Editing a nanobody against a secreted Paracoccaceae protein

A loop proline is the landmark of this site on a secreted protein from Paracoccaceae. Its rigid ring offers a nonpolar surface and its carbonyl a hydrogen-bond acceptor, with a glutamine, leucines and tyrosines nearby.

The target sequence: MWKAPIAAALAALLFSPAHAADWISEDGFVVHQTGPASFEVPWRGRSAVRDFWCAAGSYVRYELNLPGTTRVYRTSAVPRRSGQAMRFSLSPANAQPTGLAVIGSPKGLRAAHAVTFCDR

The starting nanobody, 118 residues long: EVQLVESGGGLVQPGGSLRLSCTASGMGAGLGIRGWYRQAPGNQRELAATIAVGEPIKYADSVKGRFTISRDKNTVYLQMNSLKPEDTAVYYCHLRVVGGDSGWVDYWGQGTQVTVSS

Every structure and binding outcome here was computed, and none was measured. Numbering runs sequentially along each chain and follows no antibody scheme.

At the start, the binder's CDR1 made backbone hydrogen bonds to target Gln33, Pro36 and Leu64. CDR2 lay against target Gln33, Thr34 and Pro36, while CDR3 reached Pro36, Ala37, Tyr73 and Leu90. Each mutant was built on the best design so far, the incumbent, and judged against it.

The first edit was binder glycine 30 to tyrosine, in CDR1, where the backbone hydrogen-bonded to target Gln33. Predicted binding went down. The mutant could not be placed reliably, so I can only suspect that the loop needed glycine's small size or flexibility.

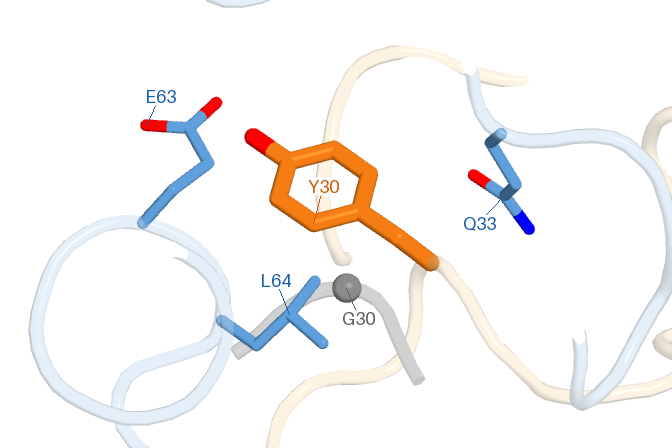
Glycine 30 to tyrosine, with the old residue gray, the new one orange, and target Gln33, Glu63 and Leu64 blue. Only one of the repeated predictions is pictured each time, with dashes for its possible hydrogen bonds; the description keeps to bonds found in a majority of the models.

In CDR2, valine 53 to aspartate replaced a side chain resting against target Gln33 and Thr34. Modelled binding deteriorated sharply, and no dependable pose emerged. Partly burying a carboxylate there was probably costly.

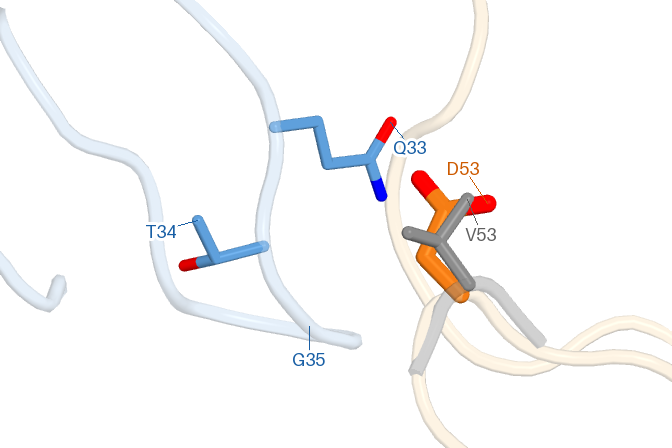
Valine 53 to aspartate, overlaid on the earlier pose, with target Gln33, Thr34 and Gly35.

Leucine 31 to isoleucine altered a CDR1 residue touching target Gln33 and Leu64. It was a large loss for predicted binding, and left the binder's placement uncertain. Since the two residues are isomers, shape was the likely issue, particularly isoleucine's branch next to the backbone.

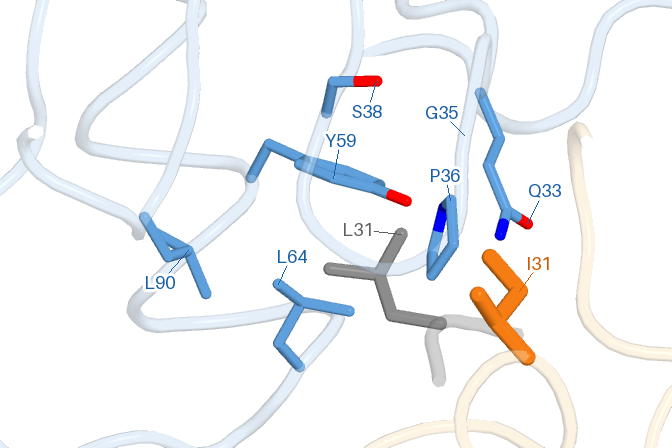
Leucine 31 to isoleucine, overlaid on the earlier pose, near target Gln33, Pro36 and Leu64.

Binder valine 53 to glutamine revisited the contact with target Gln33 and Thr34. By the model's reckoning, this mutant bound far more weakly than the incumbent. It too lacked a trustworthy pose. Glutamine is neutral, which suggested that polarity, even without charge, suited this spot poorly.

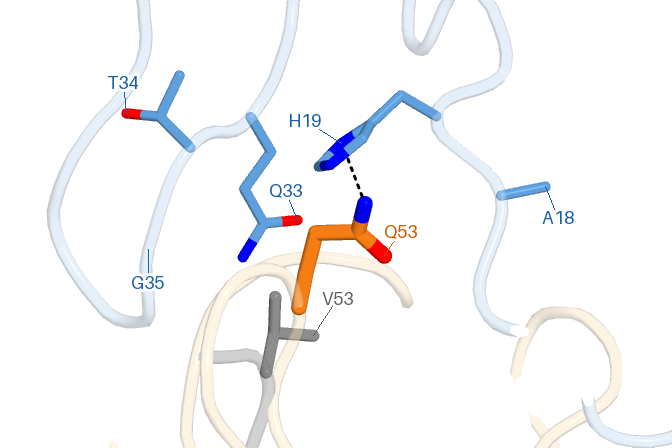
Valine 53 to glutamine, with target Ala18, Gln33 and Thr34.

Alanine 29 to valine changed a CDR1 residue with no consistent hold on the target. The edit was predicted to tighten binding, and the mutant became the incumbent. Valine made no lasting contact either, so its own contacts did not explain the gain. It may have adjusted the loop, since binder Leu31 now also reached target Ala37 and Leu90.

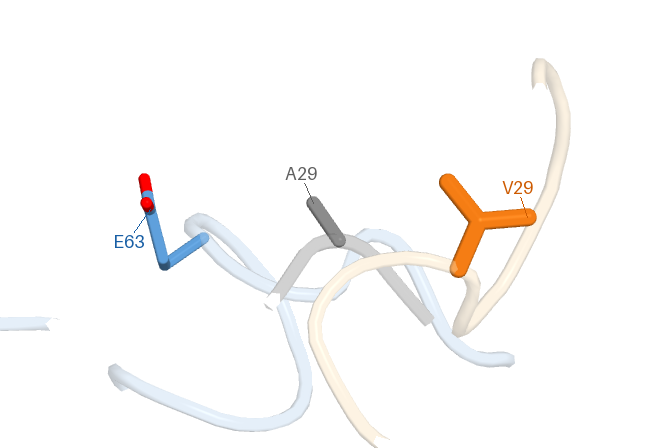
Alanine 29 to valine, with target Glu63.

Next came glycine 28 to tyrosine, where the CDR1 backbone paired with that of target Leu64. Applied to the incumbent, it strongly disfavored computed binding. The tyrosine lay against target Leu64 and Asn65, but the backbone bond was gone, as was binder Met27's contact with target Pro67. Contacts gained elsewhere, with target Gln33 and Ala18, apparently did not compensate.

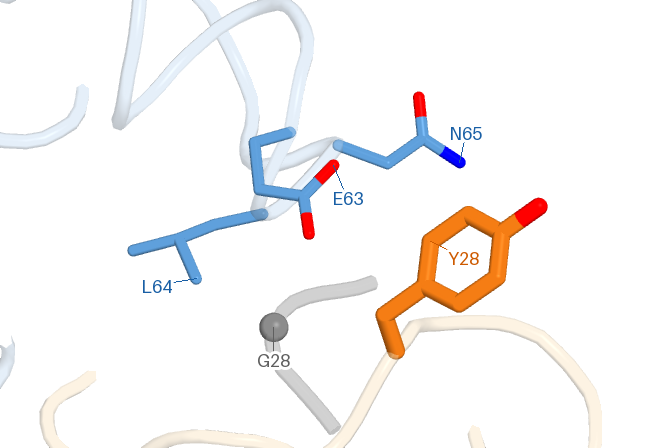
Glycine 28 to tyrosine, the old binder overlaid on the new pose, with target Glu63, Leu64 and Asn65.

Binder leucine 31 to methionine replaced the side chain lodged among target Gln33, Ala37, Leu64 and Leu90. Predicted binding went up, and the edit was kept. Methionine retained those partners and added target Pro36, Ser38 and Phe39. Its long, flexible, unbranched chain probably fitted further into this largely nonpolar patch.

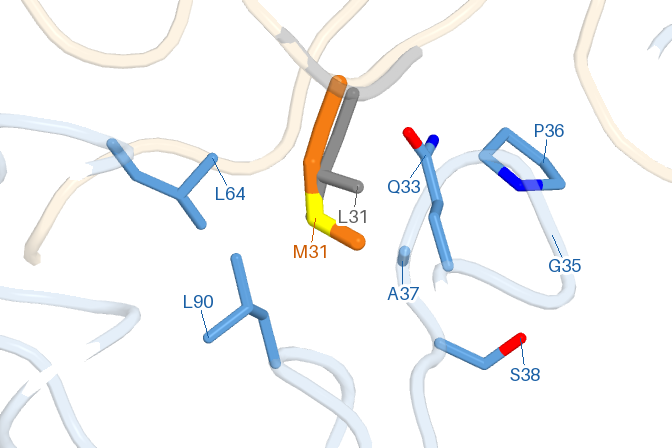
Leucine 31 to methionine, among target Gln33, Pro36, Ala37, Ser38, Leu64 and Leu90.

Valine 53 to isoleucine enlarged the CDR2 residue, which by then touched target Ala20, Gln33 and Thr34. Modelled binding held about steady, and valine stayed. Isoleucine contacted only target Gln33. Given aspartate and glutamine, a branched nonpolar side chain seemed to matter more than its exact partners.

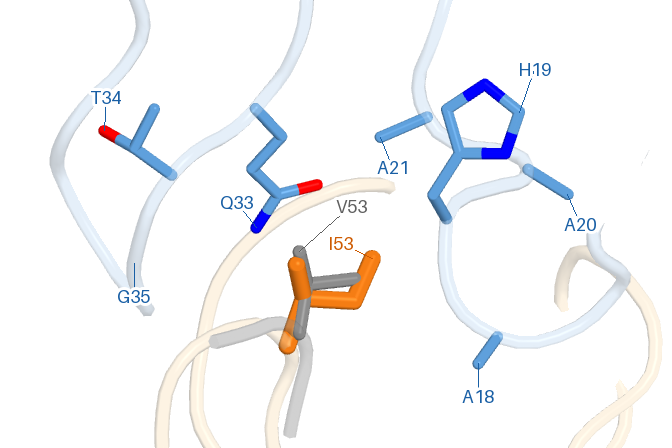
Valine 53 to isoleucine, with target Ala20, Gln33 and Thr34.

Next door, glycine 54 to proline changed a binder residue whose backbone hydrogen-bonded to that of target Ala18. This was a heavy loss for predicted binding. Proline leaned on target Thr34 instead, binder Val53 gained a backbone bond to target Gly35, and binder Glu55 left target Pro36. Proline has no amide hydrogen and restricts the backbone, and either feature could have upset the turn.

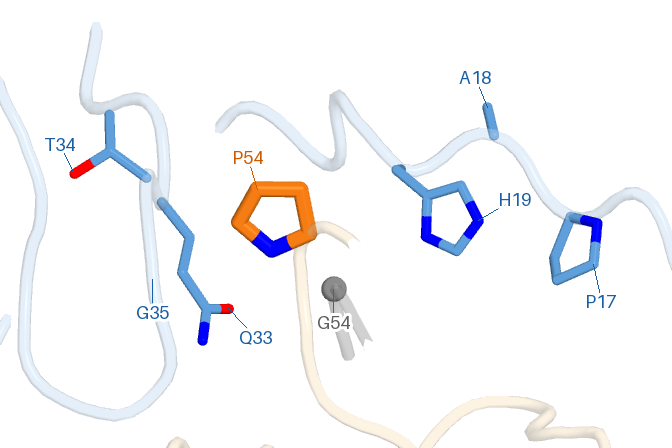
Glycine 54 to proline, with target Ala18, Thr34 and Gly35.

Binder glycine 28 to tyrosine was then made with Met31 in place, the glycine still paired with the backbone of target Leu64. The model rated this mutant a stronger binder, and it became the incumbent. This time the backbone bond survived, and the ring settled against target Leu66 and Leu90. Binder Gly26 and Gly30 gained hydrogen bonds to target Asn65 and Gln33, respectively, although binder Met31 gave up target Ser38 and Leu90. Only residue 31 distinguished the two tyrosine mutants, so methionine presumably let the loop accommodate the ring.

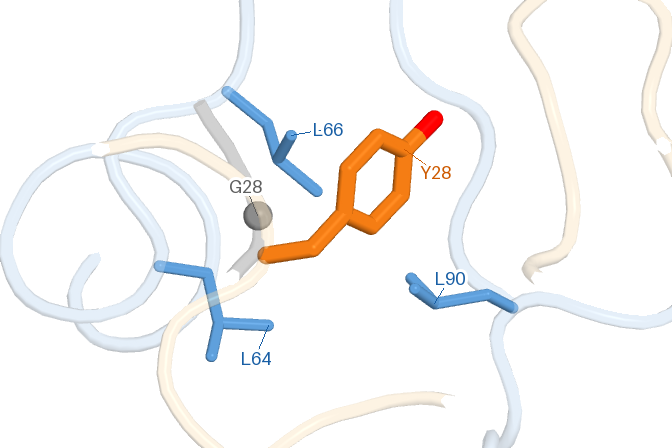
Glycine 28 to tyrosine, with target Leu64, Leu66 and Leu90.

Binder tyrosine 28 to phenylalanine took the hydroxyl from the residue engaging target Leu64, Leu66 and Leu90. The prediction was a much looser binder. The pose moved, phenylalanine kept only target Leu66, and the binder lost its Gly26 hydrogen bond and some Val53 packing. The hydroxyl had no identified partner, but may have helped orient the ring.

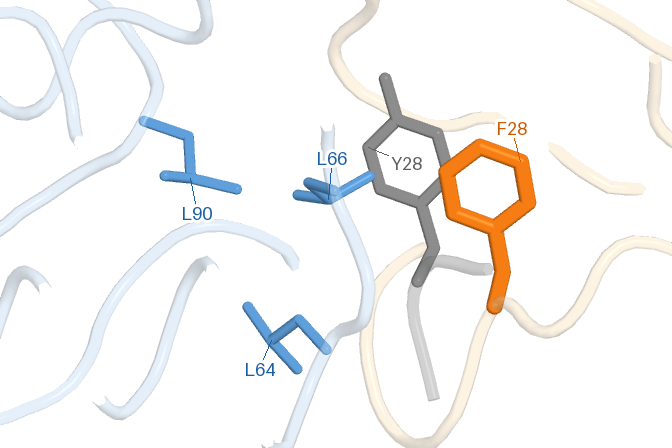
Tyrosine 28 to phenylalanine, with target Leu64, Leu66 and Leu90.

Binder methionine 31 to isoleucine replaced a side chain now surrounded by target Gln33, Ala37, Phe39, Tyr59 and Leu64. The edit strongly disfavored modelled binding. Isoleucine reached only target Pro36, Ala37 and Leu64. Binder Tyr28 lost its backbone bond, and framework Lys73 its salt bridge to target Glu63. As before, a short side chain branched beside the backbone seemed to fit badly.

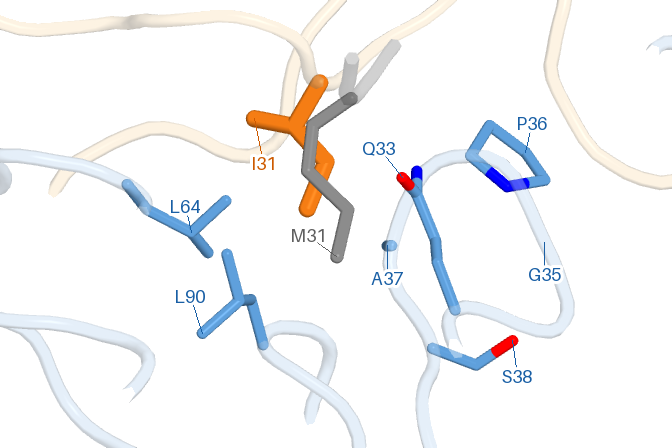
Methionine 31 to isoleucine, with target Gln33, Pro36, Ala37 and Leu64.

In CDR3, serine 102 to glutamine lengthened a residue that hydrogen-bonded to target Tyr73 and nestled against it and Pro92. Predicted binding fell. Glutamine found no stable partner, perhaps because it was too long for the space.

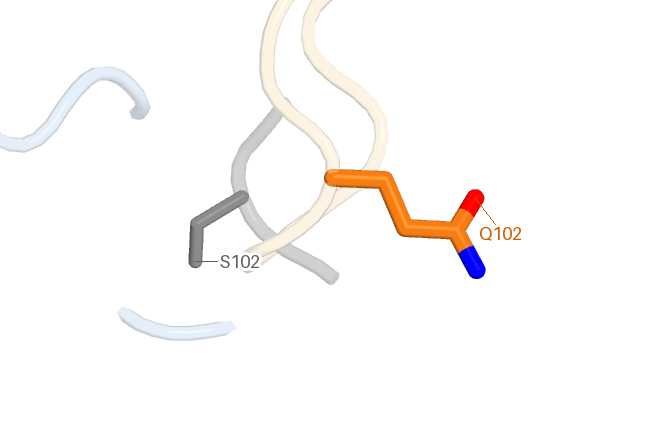
Serine 102 to glutamine, the old binder overlaid on the new pose, with no target residue near enough to draw.

Binder methionine 31 to asparagine put an amide at the position touching target Gln33, Ala37, Phe39, Tyr59 and Leu64. Computed binding deteriorated badly, with no reliable pose. A short polar group probably could not replace methionine's packing against the aromatic rings.

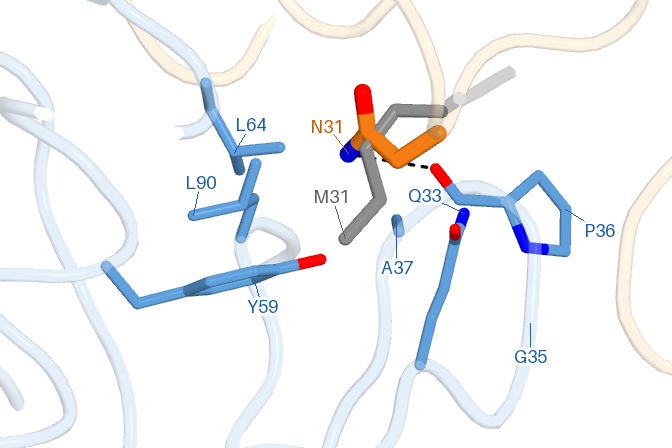
Methionine 31 to asparagine, with target Gln33, Ala37, Tyr59 and Leu64.

Binder serine 102 to tryptophan brought an indole to the contact with target Tyr73 and Pro92. It was a major loss for predicted binding. The ring lay along target Leu90, Ser91 and Pro92, while binder Tyr28, Val98 and Trp104 lost target Leu66, Ser91 and Ala37, respectively. Its bulk likely displaced its neighbors.

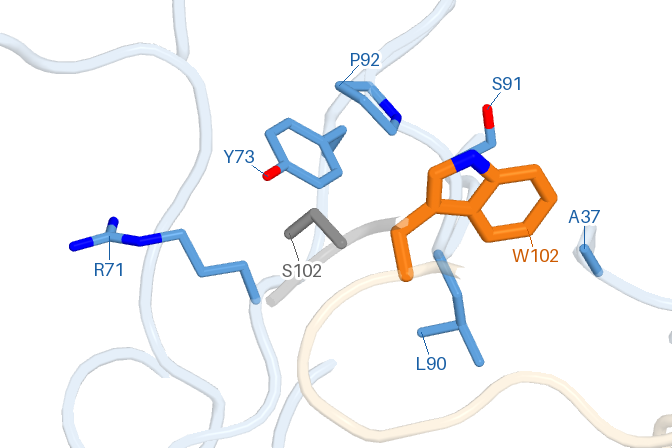
Serine 102 to tryptophan, with target Tyr73, Leu90, Ser91 and Pro92.

Binder serine 102 to glycine removed the side chain that met target Tyr73 and Pro92. By the model's reckoning, the mutant bound about as well as the incumbent, so serine stayed. Glycine merely grazed target Leu90, Ser91 and Pro92, suggesting that smallness mattered more here than the hydrogen bond.

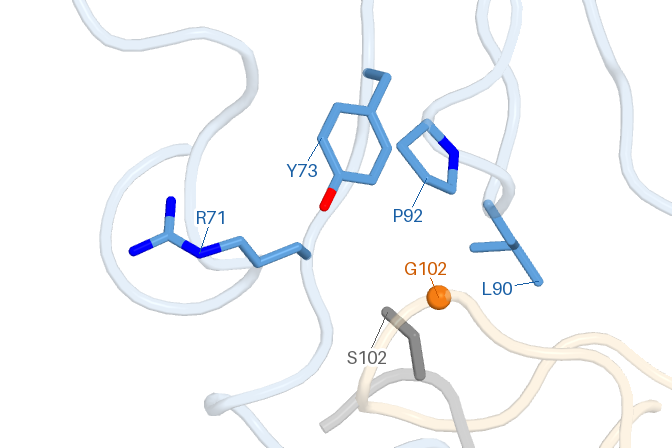
Serine 102 to glycine, with target Arg71, Tyr73, Leu90 and Pro92.

The best design therefore carried alanine 29 to valine, leucine 31 to methionine and glycine 28 to tyrosine, all in CDR1. It was predicted to bind far better than the start, with a confidently modelled interface.

Its sequence: EVQLVESGGGLVQPGGSLRLSCTASGMYVGMGIRGWYRQAPGNQRELAATIAVGEPIKYADSVKGRFTISRDKNTVYLQMNSLKPEDTAVYYCHLRVVGGDSGWVDYWGQGTQVTVSS

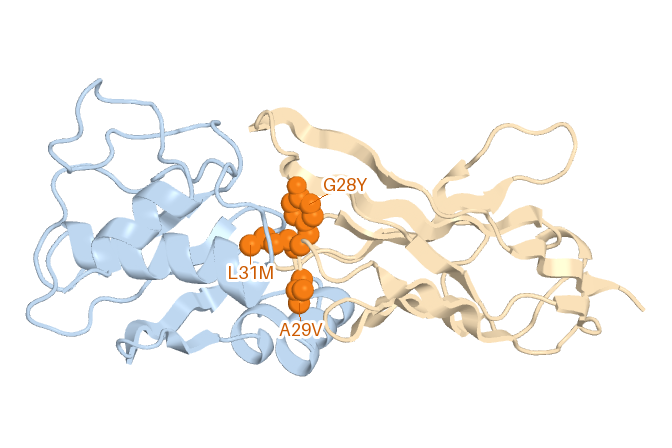
The final complex, with the target pale blue, the binder pale orange, and side chains that differ from the start as orange spheres.

Overall, the predictions favored a binder whose CDR1 backbone hydrogen-bonded to target Gln33, Pro36, Leu64 and Asn65, with binder Ile33, Glu55 and Trp104 gathered around the proline. They favored a long, flexible, nonpolar methionine at binder position 31, reaching target Phe39 and Tyr59, and valine at binder position 29. Tyrosine at binder position 28, against target Leu66 and Leu90, helped only once that methionine was present. Elsewhere on the binder, they favored valine or isoleucine at 53, a small residue at 102, and keeping the glycines at 30 and 54. They argued against phenylalanine at 28, tyrosine at 30, isoleucine or asparagine at 31, polar side chains at 53, proline at 54 and bulk at 102.